# Substitutions in a nanobody modelled against a bacterial globin

The target was a bacterial globin domain-containing protein.

Target sequence: MSPDTTTHVQTSWEKIKPISEQAAQLFYGRLFEVYPEVRPMFKGDMKAQGRMLMAILSNAVDSLNKLEAIVQPVKNMGARHAGYGVNPGDYDKVAAALLWTLGQGLGDDFTPEVKAAWVEVYTLLADTMQAGAAEQAV

Starting nanobody (VHH), numbered sequentially along the chain: QWQLVESGGGLVQAGGSLRLSCTASGFDFIFFVMGWYRQTAGNEREWVAFITSRGSADYADSVKGRFTISRDNAKNTVYLQMNSLKPEDTAVYYCAAQDGIGSPPSWGQGTPVTVSS

Backbone model:
């Protein structure tokens, strides 16, 4: 993964952070509109879950500079998510909602280069997580 | 096997202070958002605070200005400093770790806090 890819993702994410509450609302609104079947997986106060979503995403984005050093932890995360009941198709649902949300939040700053960088990073993380899940399956 | 272990709960007079600790083991600690929840009998667990691995914190309105969450990534430990305690803060406090949006947090066993008037 190139340094330019990491830079595009991290720089665009810094523009999303100030609108974290709005971004979380956009994400959940889109996710539940397109994939209503996932709604029961979310419990409790949606405002608190929105804050948790943004915190989890921020941790992931902040870790991109160390990705090679963290391959095993990312695999471990994938295995944990399979244990949570996440299926491989769910990664695509989340990707679609996330990319749409970034488009809404960034507007003209969501250039083809920035979008391609997010797709590359998400695909790498999702593939690594699924590899970790597969290693745990027997 | 991973786990979360809380400590520091107890009985305290209103206006007093307590410091809760939670130590994680078997975890990739820096990938988890750490937090505290509390629960009274017959009610759902109520979010109190969370903190990212980089130290960004957020709080429920009912505790802002009185509670402070912090974490020590080297010790795999999260803290909750509770000041100016009120009887309505009486609850079982649970440490929480979460790395996924579609799943429940990983929970500790809970540490009871009683604030007497």
């Amino acid at each position: 993964m190139s340094p330019d890819t990491t830079t595009h993702v991290q720089t665009s994410w810094e523009k999303i952070k100030p609108i974290s509450e709005q971004a979380a609302q956009l994400f959940y609104g889109r996710l539940f509109e397109v994939y209503p079947e996932v709604r029961p997986m979310f419990k409790g106060d949606m405002k608190a879950q929105g804050r948790m979503l943004m915190a989890i995403l921020s941790n992931a984005v902040d870790s991109l500079n160390k990705l090679e050093a963290i391959v095993q932890p990312v695999k471990n995360m994938g295995a944990r998510h399979a244990g949570y009941g996440v299926n491989p198709g769910d990664y695509d649902k989340v990707a679609a909602a996330l990319l749409w949300t970034l488009g809404q939040g960034l507007g003209d700053d969501f250039t083809p280069e920035v979008k391609a960088a997010w797709v590359e990073v998400y695909t790498l993380l999702a593939d690594t997580m699924q590899a970790g899940a597969a290693e745990q399956a027997v | 096997q991973w786990q979360l272990v809380e400590s520091g709960g107890g009985l305290v007079q209103a206006g007093g202070s307590l410091r809760l600790s939670c130590t994680a083991s078997g975890f990739d600690f820096i990938f988890f958002v750490m937090g505290w929840y509390r629960q009274t009998a017959g009610n759902e667990r109520e979010w109190v605070a969370f903190i990212t691995s980089r130290g960004s914190a957020d709080y429920a309105d009912s505790v802002k200005g009185r509670f402070t969450i912090s974490r020590d990534n080297a010790k795999n430990t999260v803290y909750l400093q509770m000041n100016s305690l009120k009887p309505e803060d009486t609850a079982v406090y649970y440490c929480a770790a979460q790395d996924g949006i579609g799943s429940p947090p990983s929970w500790g066993q809970g540490t009871p806090v009683t604030v007497s008037s």

All structures and binding effects described here were inferred by computation, not observed in experiments.

## Ser103 to Thr

Changing Ser103 to Thr in the nanobody's CDR3 loop was predicted to be harmless but brought no gain. The substitution kept the hydroxyl group and added a methyl branch next to the backbone. Neither the starting design nor the variant could be placed on the target with confidence, so no contacts could be assigned to either residue. The starting design remained the parent, the design on which the next variant was built.

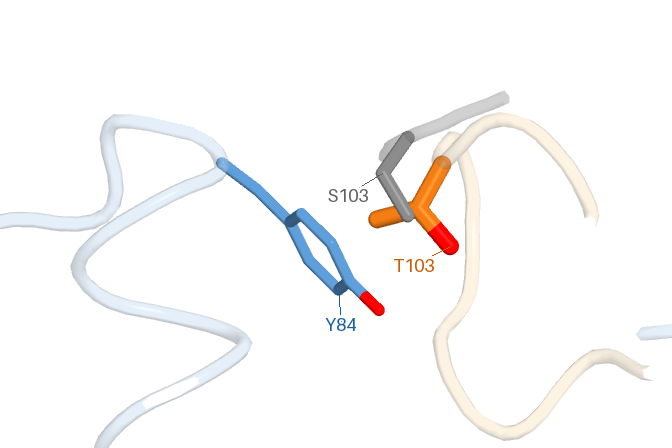
Ser103 to Thr in the binder, with the old side chain in gray, the new one in orange and target Tyr84 in blue. In every panel, a dashed line is a polar contact in that particular model; the text goes by what most predictions agree on, which may be fewer bonds.

## Asp58 to Leu

The substitution of Asp58 to Leu in CDR2 was computed to be unfavorable and was not kept. It replaced a carboxylate with a hydrophobic group of similar shape. Loss of charge or polarity may have been responsible, but without a reliable pose for either design this could not be tied to any target residue.

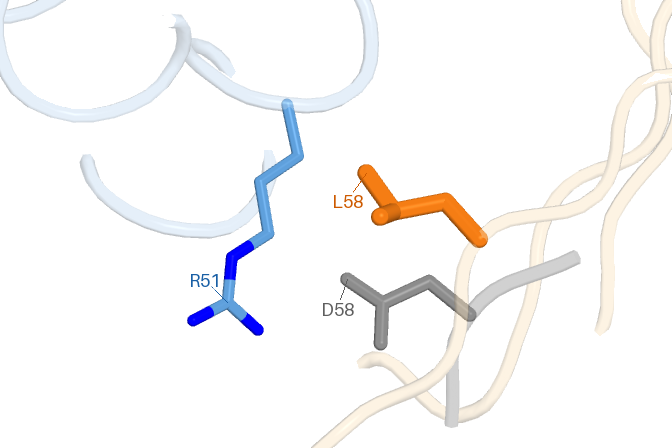
Binder Asp58 to Leu, shown with target Arg51.

## Phe31 to Thr

A variant carrying Phe31 to Thr in CDR1 was about level with the parent by the score. Exchanging a large aromatic ring for a small polar side chain left the binding mode as uncertain as before. The result suggested that the ring contributed little that threonine could not, and the parent was unchanged.

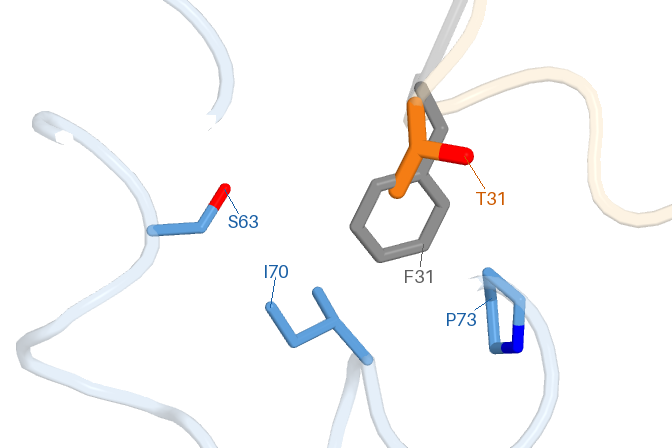
Binder Phe31 to Thr, with target Ser63, Ile70 and Pro73.

## Val33 to Trp

With Val33 changed to Trp in CDR1, the modelled interaction got weaker. Both residues are hydrophobic, but an indole needs far more room than valine does. Excess bulk was therefore a plausible cause, although neither model was certain enough to locate a clash. Val33 was retained.

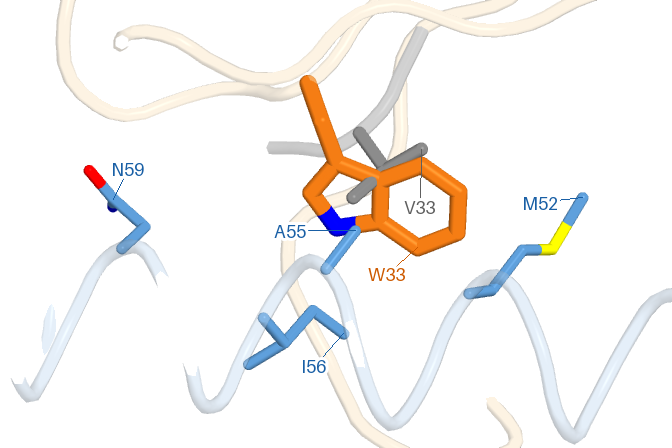
Binder Val33 to Trp, with target Met52, Ala55, Ile56 and Asn59.

## Gly102 to Arg

Gly102 to Arg, in CDR3, was predicted to be harmful, and the variant was set aside. The substitution introduced a long, positively charged side chain and removed the backbone freedom peculiar to glycine. Either effect could have mattered, and the poorly defined complexes did not distinguish between them.

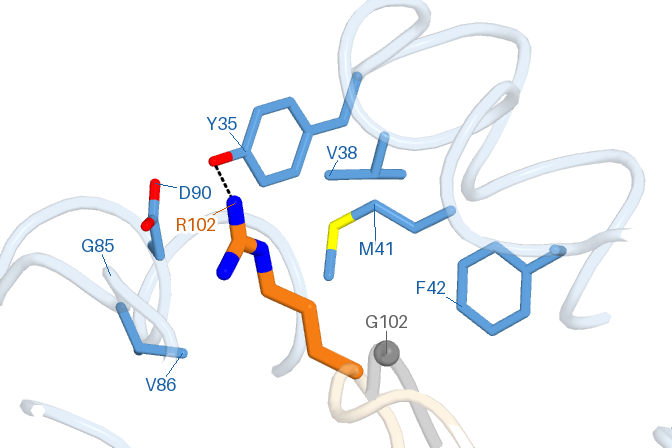
Binder Gly102 to Arg, with target residues including Tyr35, Met41, Phe42 and Asp90.

## Ile101 to Tyr

The CDR3 variant Ile101 to Tyr was inferior to the parent by the score. A branched aliphatic side chain gave way to a longer, flat ring ending in a hydroxyl. No dependable contacts were available before or after, so a preference for isoleucine's shape or nonpolar character was only an inference. Isoleucine stayed in place.

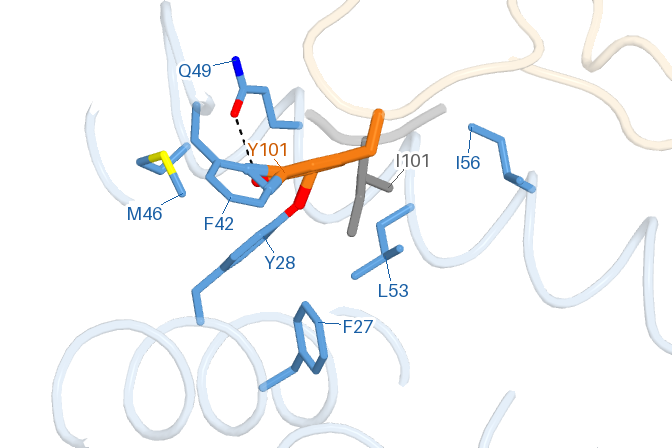
Binder Ile101 to Tyr, with target residues including Tyr28, Phe42, Gln49, Leu53 and Ile56.

## Thr52 to Val

Changing Thr52 to Val in CDR2 was computed to be neutral. Valine has nearly the same shape as threonine, with a methyl in place of the hydroxyl, so the hydroxyl appeared dispensable in this background. The nanobody's position on the target remained unresolved, and the substitution was not carried forward.

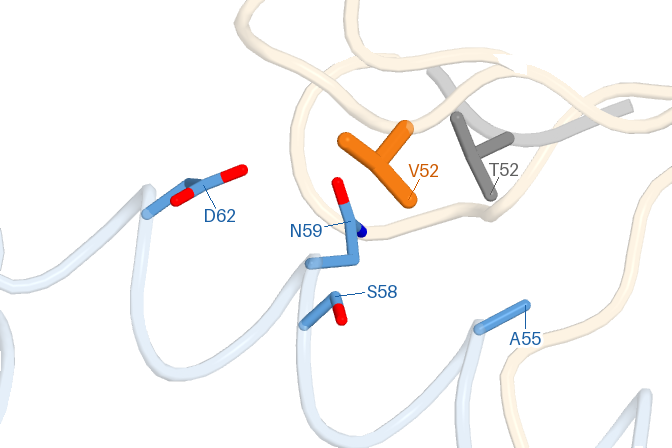
Binder Thr52 to Val, with target Ala55, Ser58, Asn59 and Asp62.

## Ile101 to Arg

The substitution of Ile101 to Arg in CDR3 made the modelled interaction weaker and was discarded. Again, neither design gave a trustworthy pose. Arginine and tyrosine are both longer and more polar than isoleucine, and their similar outcomes were consistent with a preference for a compact hydrophobic residue at this position.

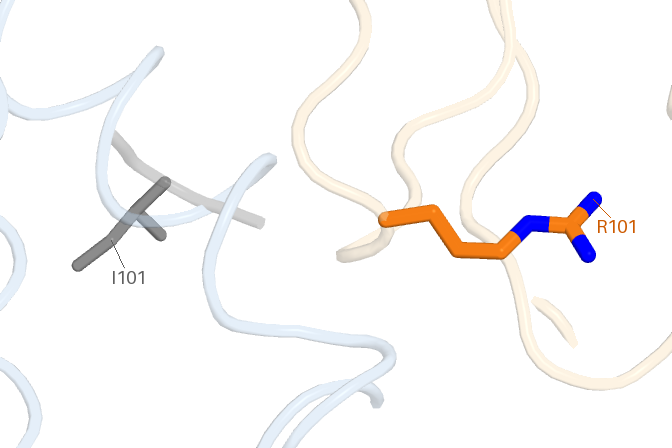
Binder Ile101 to Arg, with the old binder laid onto the new pose and no target residue close enough to be drawn.

## Asp28 to Glu and Phe50 to Tyr

A variant combining Asp28 to Glu in CDR1 with Phe50 to Tyr in CDR2 was computed to be unfavorable. Both changes were conservative, one lengthening an acidic side chain by a methylene and the other adding a hydroxyl to a ring. The models were too uncertain to explain the loss, and it could not be assigned to either substitution alone. Neither was kept.

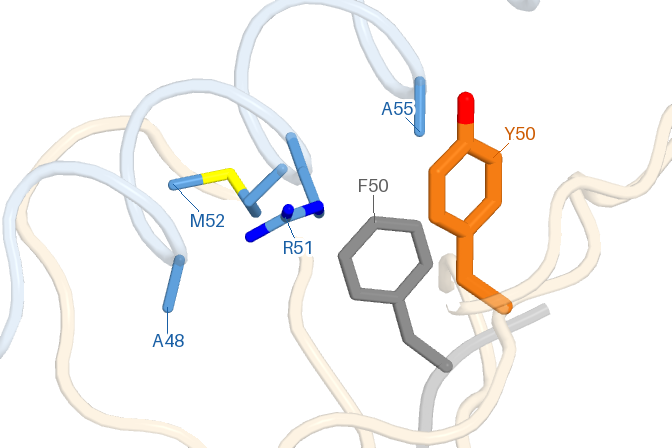
Binder Phe50 to Tyr, with target Ala48, Arg51, Met52 and Ala55.

## Phe31 to Leu

Phe31 to Leu, in CDR1, was predicted to be helpful. Whereas the parent had lacked a well-defined binding mode, the variant adopted one in which contacts could be read. Leu31 lay against target Pro73, Val74 and Met77, a nonpolar patch on a helix, and its backbone formed a hydrogen bond with target Asn59.

Threonine had made no difference at this position, so removal of the aromatic ring did not seem sufficient. Leucine probably offered enough hydrophobic surface to cover the patch in a shape that fitted better than phenylalanine. This variant became the parent.

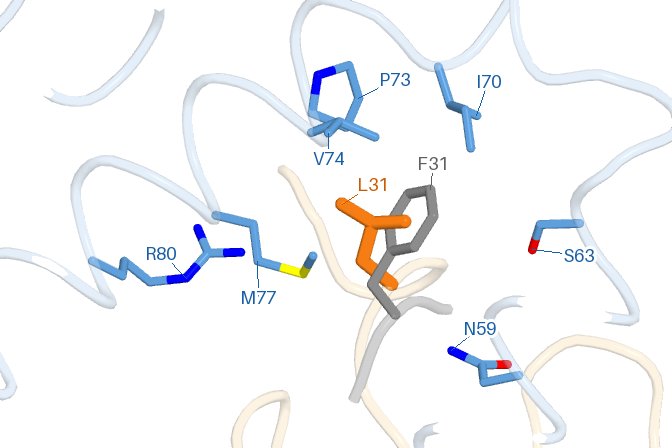
Binder Phe31 to Leu, with target residues including Asn59, Pro73, Val74 and Met77.

## Phe32 to Tyr

When Phe32 was changed to Tyr in CDR1, the modelled interface deteriorated. In the parent, the phenyl ring rested against target Arg80, a common pairing of aromatic and cationic side chains. The variant could no longer be positioned reliably. Tyrosine can also pack against arginine, so the added hydroxyl may have been hard to accommodate, either at the interface or within the loop. Phe32 was retained.

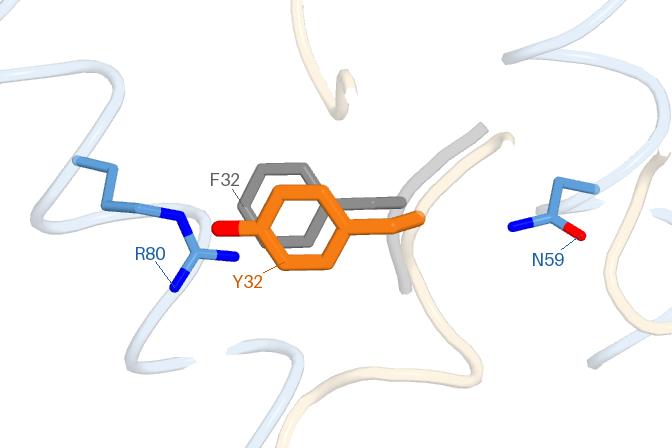
Binder Phe32 to Tyr, with target Asn59 and Arg80.

## Thr52 to Asn

The CDR2 variant Thr52 to Asn was inferior by the score and was dropped. Binder Thr52 had made only glancing contact with target Ala55 and Asn59, yet the defined pose was lost on substitution. Such light contacts did not readily explain the result. Because valine had been tolerated, a small β-branched shape may have mattered more than hydrogen bonding, although valine was tested in an earlier parent with an uncertain pose.

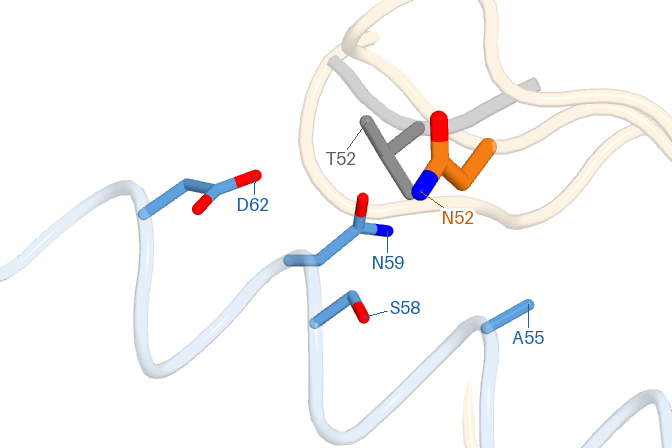
Binder Thr52 to Asn, with target Ala55, Ser58, Asn59 and Asp62.

## Gln98 to Trp

With Gln98 changed to Trp in CDR3, the modelled interaction got much weaker. Glutamine had packed against target Met52, whereas the variant yielded no credible arrangement of the two proteins. Although tryptophan often pairs well with methionine, its rigid double ring was probably too large for a space occupied by a slender, flexible side chain. The parent was kept.

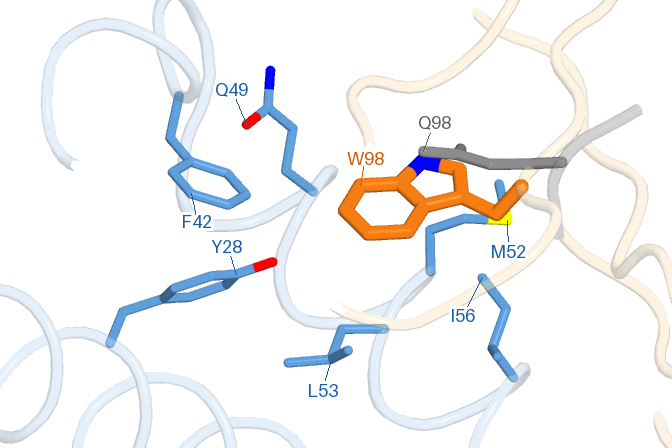
Binder Gln98 to Trp, with target residues including Phe42, Gln49, Met52 and Ile56.

## Arg54 to Thr

Arg54 to Thr, in CDR2, was predicted to be harmless, with no clear advantage. Arginine had packed against target Asp62 without forming a salt bridge, despite their opposite charges. Threonine preserved the packing and added a hydrogen bond to the same aspartate. That bond may have done little more than repay the cost of taking water away from the two polar groups. The substitution was not adopted.

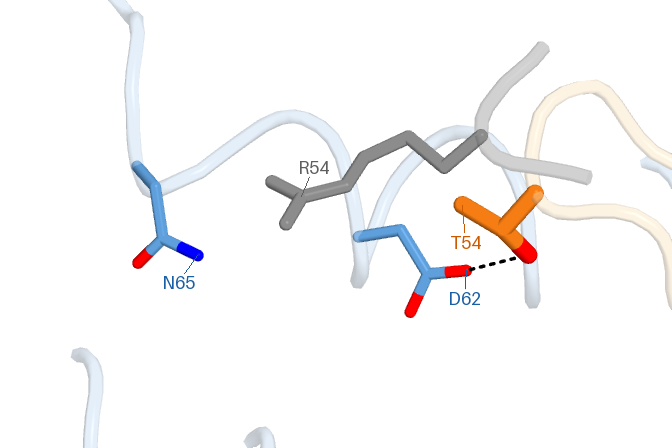
Binder Arg54 to Thr, with target Asp62 and Asn65.

## Arg54 to Gly

Arg54 to Gly, at the same CDR2 position, was computed to be strongly favorable. The packing of arginine against target Asp62 was reduced to a marginal contact, so the local contacts did not account for the gain.

Loss of the positive charge was unlikely to be the whole explanation, since threonine had also removed it. Glycine may instead have allowed a backbone turn that was strained with either of the other residues, or the absence of a side chain may have let the rest of CDR2 settle against the target helix. This variant became the parent, carrying Leu31 and Gly54.

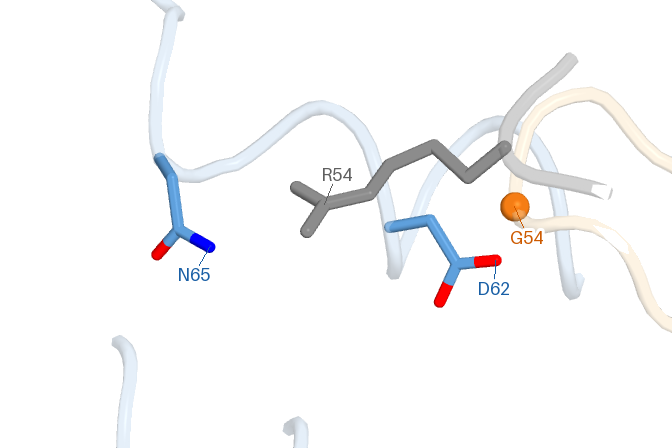
Binder Arg54 to Gly, with target Asp62 and Asn65.

## Ile30 to Glu

Changing Ile30 to Glu in CDR1 was predicted to be harmful. Isoleucine had grazed target Asn59 and Lys66. Glutamate kept only the slight contact with Asn59 and formed no salt bridge with the lysine. In addition, the backbone hydrogen bond from binder Phe32 to target Asn59 disappeared. The substitution may thus have acted indirectly, by disturbing how CDR1 presented its backbone to the target. Ile30 was retained.

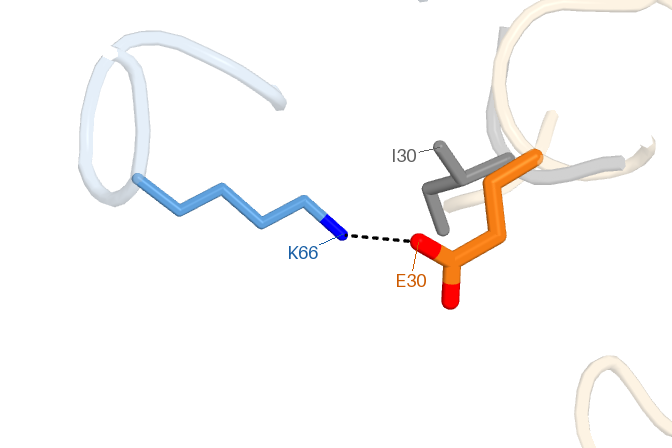
Binder Ile30 to Glu, with target Lys66.

## Phe50 to Gln and Asp58 to Glu

When Phe50 to Gln and Asp58 to Glu were introduced together in CDR2, the modelled interface improved. Phe50 had lain against target Arg51, Met52 and Ala55. Gln50 packed against Arg51 alone but also formed a hydrogen bond to its backbone. At binder position 58, aspartate had scarcely reached target Arg51, whereas the longer glutamate packed against it.

An amide can satisfy a backbone polar group as a phenyl ring cannot, and an acidic side chain should suit the surroundings of an arginine, although no salt bridge was modelled. Either change or both could have produced the gain, since neither was tested alone. Both were carried forward.

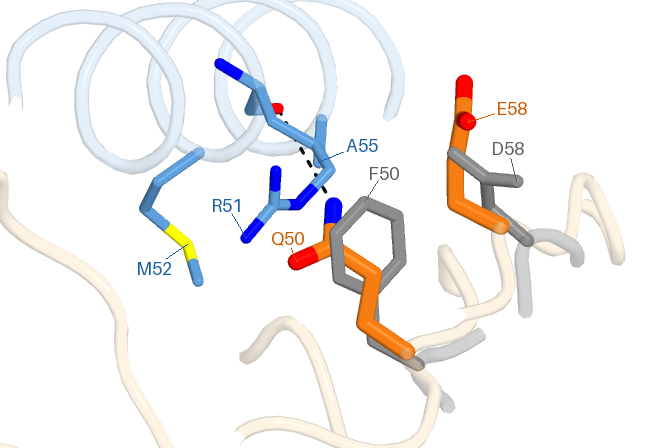
Binder Phe50 to Gln and Asp58 to Glu, with target Arg51, Met52 and Ala55.

## The resulting design

The best design combined Phe31 to Leu, Phe50 to Gln, Arg54 to Gly and Asp58 to Glu. It was far superior to the starting nanobody by the score, and its interface, mostly on target helices, was predicted with confidence.

Final sequence: QWQLVESGGGLVQAGGSLRLSCTASGFDFILFVMGWYRQTAGNEREWVAQITSGGSAEYADSVKGRFTISRDNAKNTVYLQMNSLKPEDTAVYYCAAQDGIGSPPSWGQGTPVTVSS

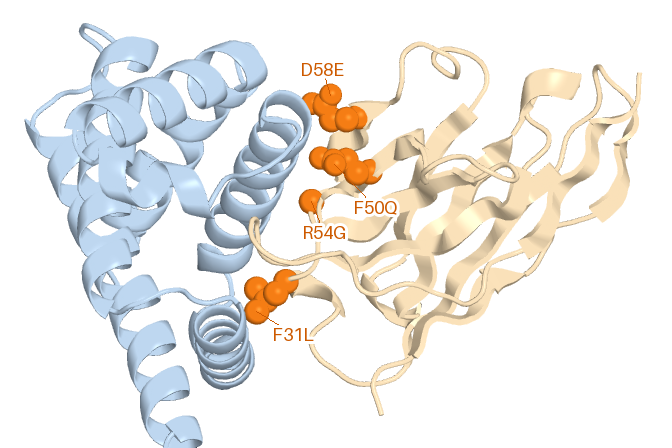
The whole final complex, with the target in pale blue, the binder in pale orange and the side chains that differ from the start as orange spheres.

## What the predictions favored against this target

In CDR1, the predictions favored a medium-sized aliphatic residue, Leu31, against target Pro73, Val74 and Met77. Binder Val33 covered target Met52, Ala55 and Ile56, while Phe32 leaned on target Arg80. Binder Asp28 formed a salt bridge with that arginine and a hydrogen bond with target Asn76. Target Asn59 linked two binder loops, hydrogen bonding with the backbones of Leu31, Phe32 and Ser53 and with the Ser53 side chain.

In CDR2, the largest predicted gain came from glycine at position 54. The models also favored the polar pair Gln50 and Glu58, which joined framework Trp47 around target Arg51, and retained the small, branched Thr52 against target Ala55.

CDR3 was best left unchanged among the variants tested. Ile101 occupied a largely hydrophobic site formed by target Phe42, Gln49, Met52, Leu53 and Ile56, with Gln98 against target Met52 and Ser103 against target Tyr84. Asp99, which was never varied, made a salt bridge with target Arg80 and hydrogen bonds with target His81 and Tyr84.

The predictions argued against the larger side chains tried at binder positions 32, 33, 98, 101 and 102, and against glutamate at 30, asparagine at 52 and leucine at 58, although several of these comparisons lacked a reliable pose. Overall, they favored compact hydrophobic residues on the target's nonpolar patches, polar or acidic partners around its arginines, and loops that preserved the backbone hydrogen bonds to target Asn59.